Mutations in a minibinder against a clostridial TIR domain-containing protein

The target was a TIR domain-containing protein from Clostridia.

Target sequence: MSMTIFISHKQEDSNSATIVCTELKRLGVSAYLDLLDGDLMLDGEKLTSHIKNRLNSCTDLLVVMSKETQKSWWVPFEIGMASQLDFPIVSYLIDQVSLPEYLSYWPALKKINDLSKYIQAKTNVLNENTIYKKSYNFEKYATKRSQTDAFYKQLKNML

Starting sequence of the 65-residue minibinder: QNFSLDDEERREMAEMLRFMLIFFLRRHPDSKKLKELYDEFERSNKTQPELSEFFKRLFKILHDL

The two are predicted to dock like this:
Amino acid sequence: MSMTIFISHKQEDSNSATIVCTELKRLGVSAYLDLLDGDLMLDGEKLTSHIKNRLNSCTDLLVVMSKETQKSWWVPFEIGMASQLDFPIVSYLIDQVSLPEYLSYWPALKKINDLSKYIQAKTNVLNENTIYKKSYNFEKYATKRSQTDAFYKQLKNML
Amino acid sequence: QNFSLDDEERREMAEMLRFMLIFFLRRHPDSKKLKELYDEFERSNKTQPELSEFFKRLFKILHDL
């Protein structure tokens, strides 16, 4: 599987992030924990460099969000940078939090069983491209943006 | 919504939004919509509802670029 999911989280959310990471690995995907600590948040250039390096090393971004993370400014910045690269972005909500309305474009996962729906949505888009290329000698979703948009549509319909 | 920001948290949110506007404007210097959004942001009172609306507008602009 060519998918690599980076799981961005605060230290307070490390236990939940580990559970998410373990389940993704059980589902057969590469997943890695990415702790954003307070020293990175004090230096915008360090935060920018960290996020750029992580985005060069993964294909998908998953952000763990708790009541403490709702007040953090790094989440919208990381999402903005990933969005500019047409990355698939999802959040995983813990503590019964609501996604801030300005982040409502991106899918929100609320329970561990939603991770299998995430994987299925990625697989569905990949399979459509494969079938189309065999039949018509071109991909249905030729750009990264179109693939990411198709993934969001698939996943949102399953949630 | 189950959260509200105290004054310090709101000022931190405002400073992050300013940082983001400058960051993305430098990468899209020809974007009139980003420039107008930044100018509106600086004129605003930066209340929590205004900041939330500015973030929403920023992400819509970034999606369209």

Every structure and effect described here was computed with a predictive model, and none was measured.

1. Binder Met16 to Ala, in the first helix, had a strongly negative predicted effect. In the starting design, which served as the first baseline, the methionine lay against target Trp73 and Phe77. Alanine probably could not reach these aromatic rings, although the mutant could not be placed reliably on the target, so its contacts were unknown.

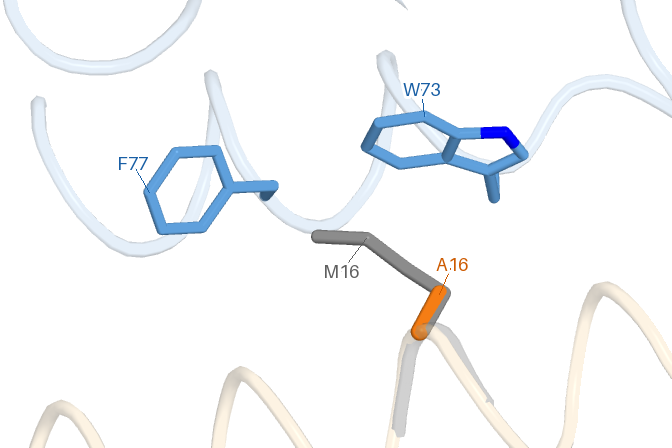
Met16 to Ala laid onto the starting pose, with the old side chain in gray, the new one in orange, and target Trp73 and Phe77 in blue. In every panel, a dashed line is a polar contact in that particular model; the text follows the consensus of the predictions, so the two can differ.

2. With Met20 to Leu in the first helix and His63 to Arg in the third, predicted affinity decreased. Binder Met20 had rested on target Pro76 and Phe77, while His63 had formed a backbone hydrogen bond with target Arg145. The new complex was too uncertain to show what replaced these contacts, and the loss could not be assigned to either mutation alone.

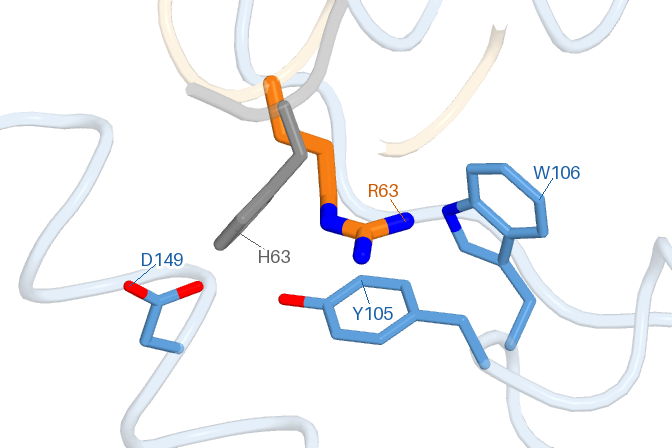
His63 to Arg, shown with target Tyr105, Trp106 and Asp149.

3. Combining Met16 to Ala with Met20 to Leu was predicted to be very harmful. The two binder methionines sat about a helical turn apart and together covered target Trp73, Pro76 and Phe77. Shortening both plausibly left that nonpolar patch poorly covered, but again no dependable binding geometry emerged. The starting design remained the baseline.

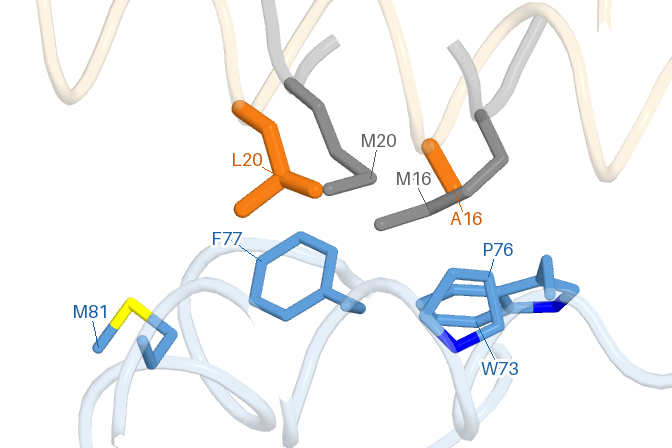
Met16 to Ala and Met20 to Leu, with target Trp73, Pro76, Phe77 and Met81.

4. Met16 to Trp made predicted affinity much higher. The tryptophan kept the methionine's contacts with target Trp73 and Phe77 and also reached Met41, Leu47 and Trp74. Its broad indole ring probably filled this aromatic and aliphatic surface more completely than a slender methionine could, which also fitted the loss with alanine. Nearby, binder Met13 traded target Tyr102 for Trp73, binder Phe55 also gained Trp73, and binder Phe3 lost target Pro100. This design became the baseline, and Trp16 was carried forward.

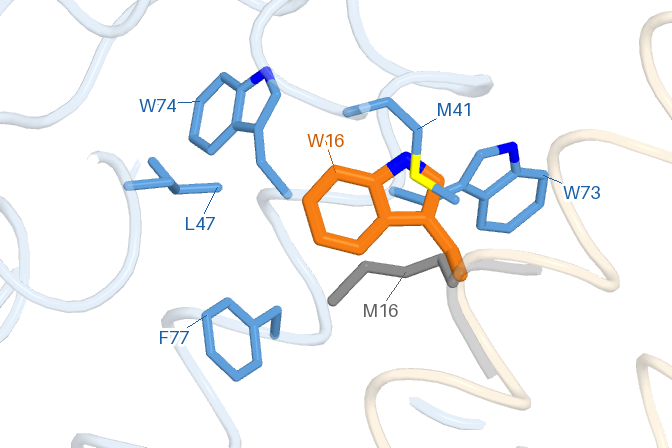
Met16 to Trp, with target Met41, Leu47, Trp73, Trp74 and Phe77.

5. The predicted effect of Phe23 to Leu, further along the first helix, was negative. Phenylalanine had spanned target Thr48, Phe77 and Met81, whereas leucine reached only the last two. Binder Trp16 also lost target Met41, and binder Met20 lost target Pro76. Nonpolar character alone seemed insufficient at position 23, where the length and flat face of the ring may have helped seat the helix.

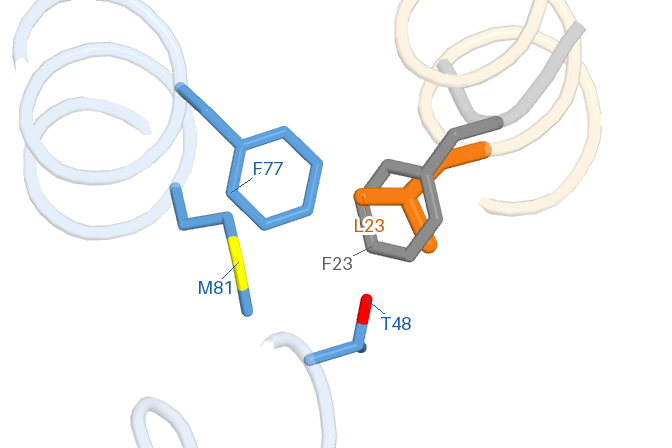
Phe23 to Leu, with target Thr48, Phe77 and Met81.

6. Leu5 to Ile in the N-terminal loop, together with Phe55 to Met in the third helix, lowered predicted affinity. Leu5 had touched target Lys71, but isoleucine found no consistent partner, and binder Phe3 came away from target Gln70 and Lys71. Met55 kept target Trp73 and Tyr102 while giving up Pro76. Binder Trp16 lost target Met41, and binder His63 gained a hydrogen bond to target Tyr105. A loosened loop, the missing ring at position 55, or both could have accounted for the decrease.

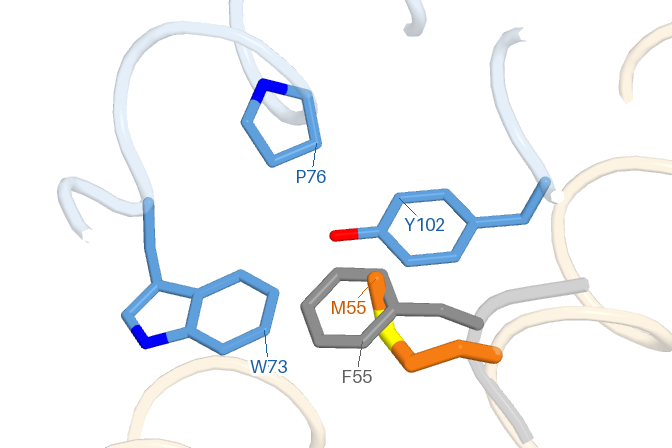
Phe55 to Met, with target Trp73, Pro76 and Tyr102.

7. A design carrying Met20 to Ala and His63 to Arg had lower predicted affinity than the baseline. Alanine only grazed target Phe77 and no longer met Pro76. Arginine kept the contact with target Tyr105 that histidine made in this baseline and added a backbone hydrogen bond to target Arg145. Binder Phe3 and Leu5 picked up target Trp73, and binder Phe24 picked up target Phe77. Lost packing at position 20 was the likelier cause, though the pairing left that unproven.

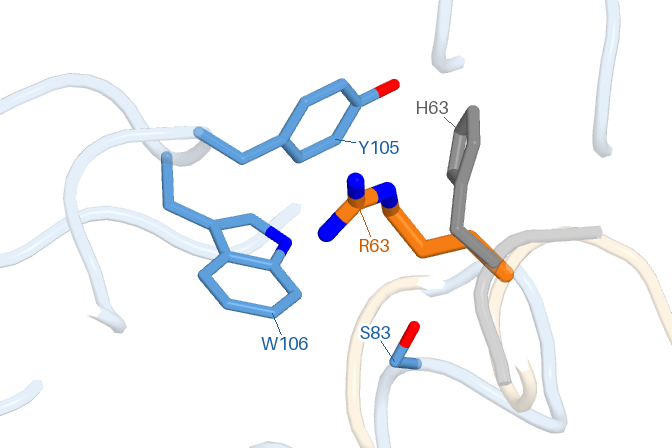
His63 to Arg, with target Ser83, Tyr105 and Trp106.

8. Phe23 to Met and Phe59 to Leu were jointly predicted to be harmful. Met23 held none of the ring's contacts with target Thr48, Phe77 and Met81. In the third helix, Leu59 retained target Pro76, Tyr102 and Trp106 but fell short of Gly80 and Leu103. Binder Leu62 also lost its backbone hydrogen bond to target Gln84. New contacts from binder Phe24, Leu62 and His63 apparently did not make up for removing an aromatic ring from each of two helices.

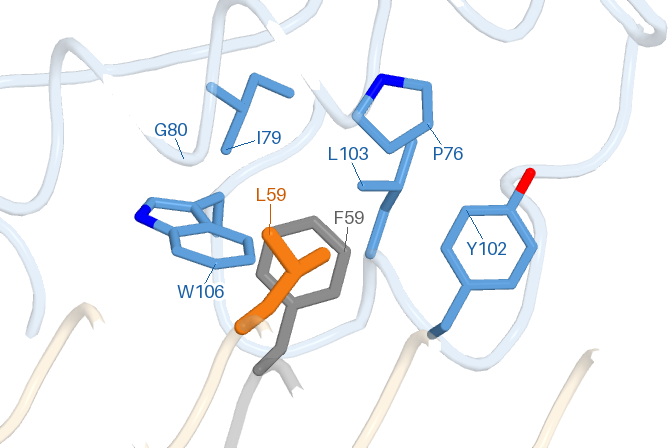
Phe59 to Leu, with target Pro76, Ile79, Gly80, Tyr102, Leu103 and Trp106.

9. Met20 to Ser, made alone, decreased predicted affinity sharply. Where methionine had covered target Pro76 and Phe77, serine made only glancing contact with Phe77. A short, polar side chain was probably a poor match for those nonpolar rings, which offered its hydroxyl no good partner. Binder Phe3 and Leu5 gained target Trp73 without rescuing the design. This single mutation tied a predicted loss directly to position 20.

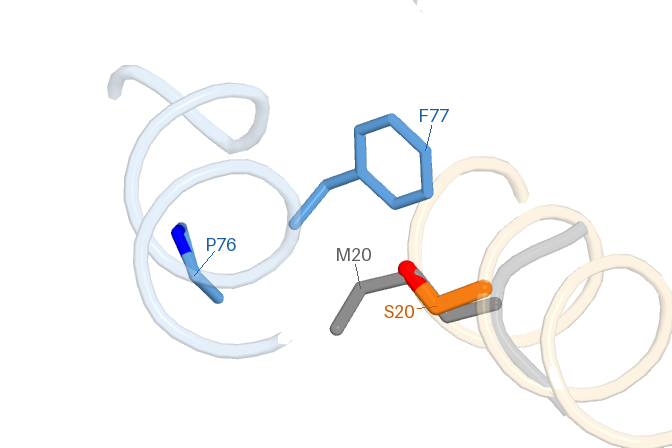
Met20 to Ser, with target Pro76 and Phe77.

10. Near the end of the third helix, Leu62 to Phe had a large negative predicted effect. Leucine had leaned on target Gln84 and formed a backbone hydrogen bond with it. Phenylalanine lost both interactions and lay against target Gly80 instead, while binder Phe24 gained target Phe77. The bulkier ring may have prevented the helix end from sitting where that hydrogen bond could form.

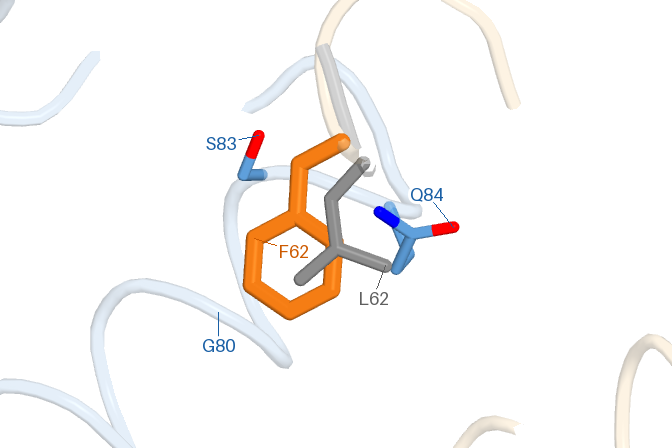
Leu62 to Phe, with target Gly80, Ser83 and Gln84.

11. Phe24 to Tyr, in the first helix, was predicted to be harmless, with no clear change either way. The ring still rested on target Gly80 and Gln84. It gave up packing against target Met81, but the tyrosine formed hydrogen bonds to the backbone of Gly80 and Met81, and binder Leu5 gained target Trp73. The new bonds may only have repaid the cost of taking a hydroxyl out of water. The baseline kept Phe24.

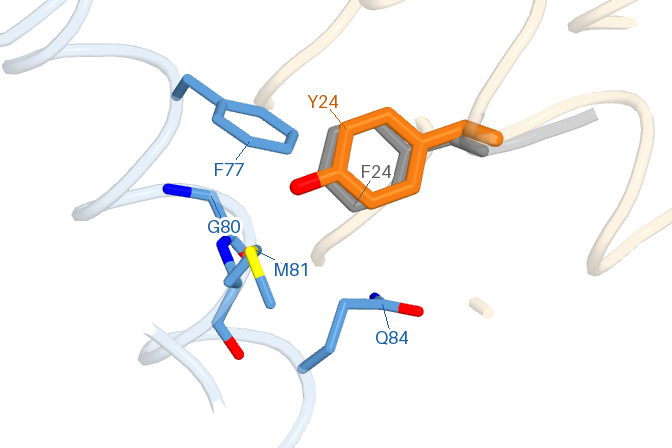
Phe24 to Tyr, with target Phe77, Gly80, Met81 and Gln84.

12. After Leu62 to Gln and His63 to Leu, predicted affinity was lower. Gln62 exchanged the interactions with target Gln84 for a hydrogen bond to Ser83 and contact with Trp106. Leu63 kept target Tyr105 and also reached Trp106. Contacts along the first helix shifted too: binder Phe23 and Arg27 gained target Gln84, while binder Glu9, Glu12 and Met20 lost packing against target Lys71, Trp73 and Pro76, respectively. This suggested that the binder had tilted toward one end of the site at the expense of the other.

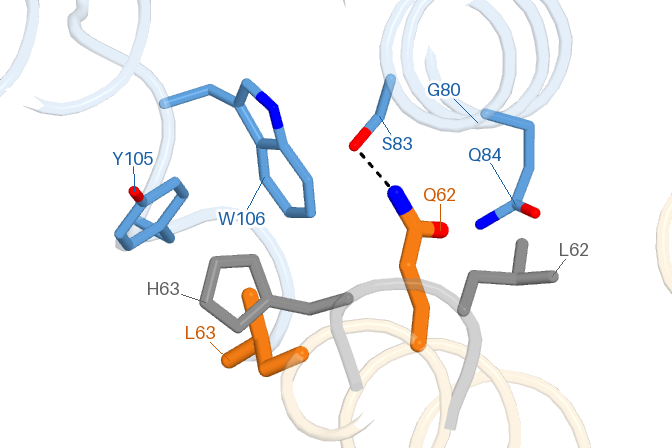
Leu62 to Gln and His63 to Leu, with target Gly80, Ser83, Gln84, Tyr105 and Trp106.

13. Pairing Phe3 to Gln with Met20 to Ala left predicted affinity far lower. In the N-terminal loop, phenylalanine had lain against target Gln70 and Lys71, which glutamine merely brushed. Ala20 touched target Phe77 but not Pro76, and binder Trp16 lost target Met41 and Trp74. The drop was larger than in design 7, which also carried Ala20. That hinted at a role for the Phe3 ring, although the two designs differed at position 63 as well.

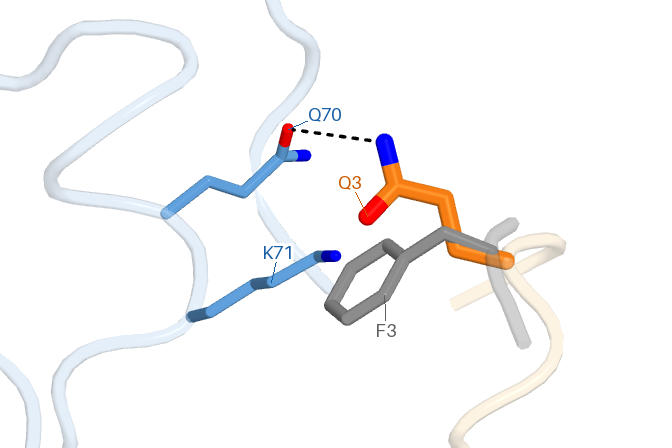
Phe3 to Gln, with target Gln70 and Lys71.

14. Met13 to Ile, in the first helix, was predicted to be severely harmful. The methionine had sat against target Trp73, a turn away from binder Trp16. Isoleucine is shorter and branches close to the backbone, so it may have been unable to fit around that ring. The modelled placement was unreliable, however, and gave no contacts with which to check this explanation.

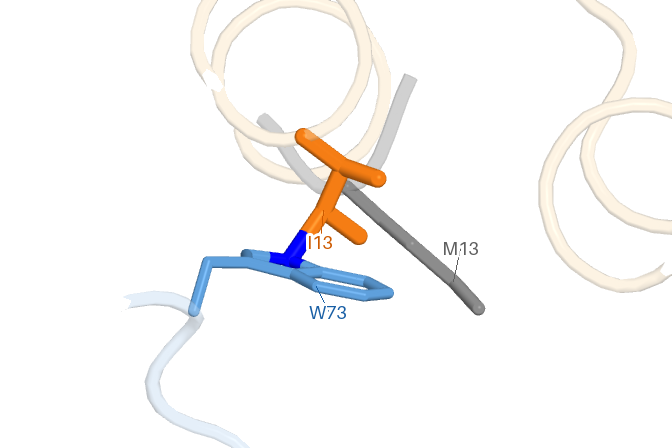
Met13 to Ile, with target Trp73.

15. With Asn2 to Asp in the N-terminal loop and His63 to Arg, predicted affinity increased. Asn2 had no regular partner, and aspartate only skimmed target Ser98. Arginine kept target Tyr105, extended onto Trp106 and made a backbone hydrogen bond to target Arg145. Its long side chain and flat, charged tip plausibly suited those aromatic rings. Binder Phe3 also regained target Pro100, and binder Ser52 met target Tyr102. The contacts pointed toward Arg63, but it was not tested alone and had accompanied losses when position 20 was also changed. Both mutations entered the baseline.

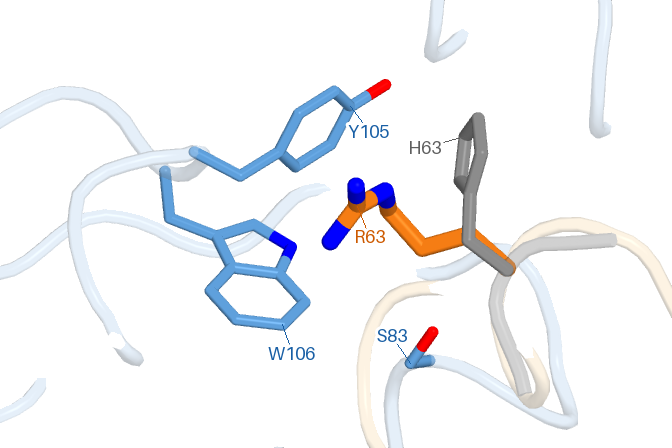
His63 to Arg, alongside target Ser83, Tyr105 and Trp106.

16. For Met20 to Leu with Ser52 to Glu, the predicted effect was strongly negative. Leucine kept target Phe77 but lost Pro76. In the third helix, glutamate touched target Tyr102 as serine had, and binder Phe3 lost target Pro100. Like alanine and serine at position 20, leucine seemed unable to bridge both target rings, although a cost from the new charge at position 52 could not be excluded. Neither mutation was kept.

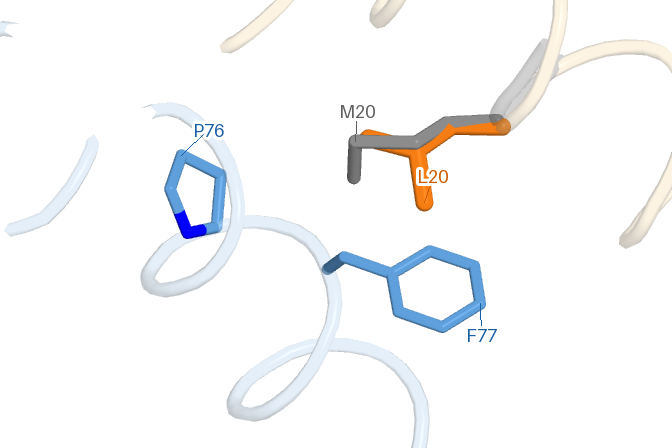
Met20 to Leu, with target Pro76 and Phe77.

Design 15 was the best overall, with much higher predicted affinity than the start and a confidently modelled interface. It carried Asn2 to Asp, Met16 to Trp and His63 to Arg.

Final sequence: QDFSLDDEERREMAEWLRFMLIFFLRRHPDSKKLKELYDEFERSNKTQPELSEFFKRLFKILRDL

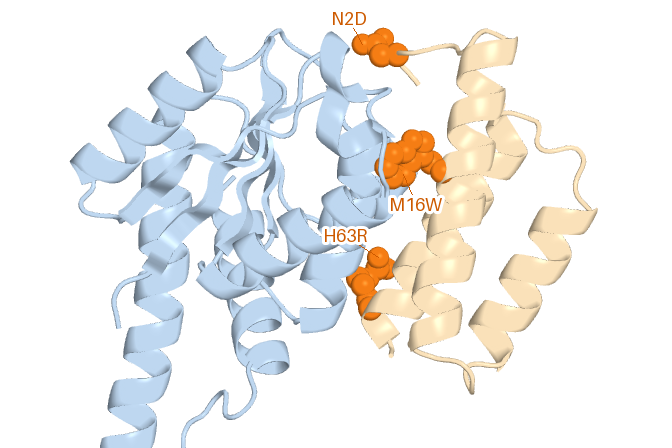
The whole final complex, with the target in pale blue, the binder in pale orange, and the mutated side chains Asp2, Trp16 and Arg63 as orange spheres.

The predictions favored a binder that covered the target's nonpolar surface around Trp73, Pro76, Phe77 and Tyr102 with large side chains from two helices. On the binder's first helix, the clearest preferences were tryptophan at 16, long and flexible methionines at 13 and 20, and phenylalanine at 23. Position 24 accepted either phenylalanine or tyrosine. On the third helix, leucine was favored at 62, beside target Gln84.

Support was weaker, because it came only from paired mutations, for keeping binder Phe55 and Phe59 over target Pro76 and Tyr102, and binder Phe3 and Leu5 near target Lys71. The same caution applied to arginine at 63, against target Tyr105 and Trp106, which was favored in combination with binder Asp2.

The predictions argued against small side chains at binder positions 16 and 20, branched replacements for the methionines, smaller substitutes for the interface phenylalanines, and a bulky ring at 62. Extra hydrogen bonds did not appear to compensate when nonpolar packing was lost.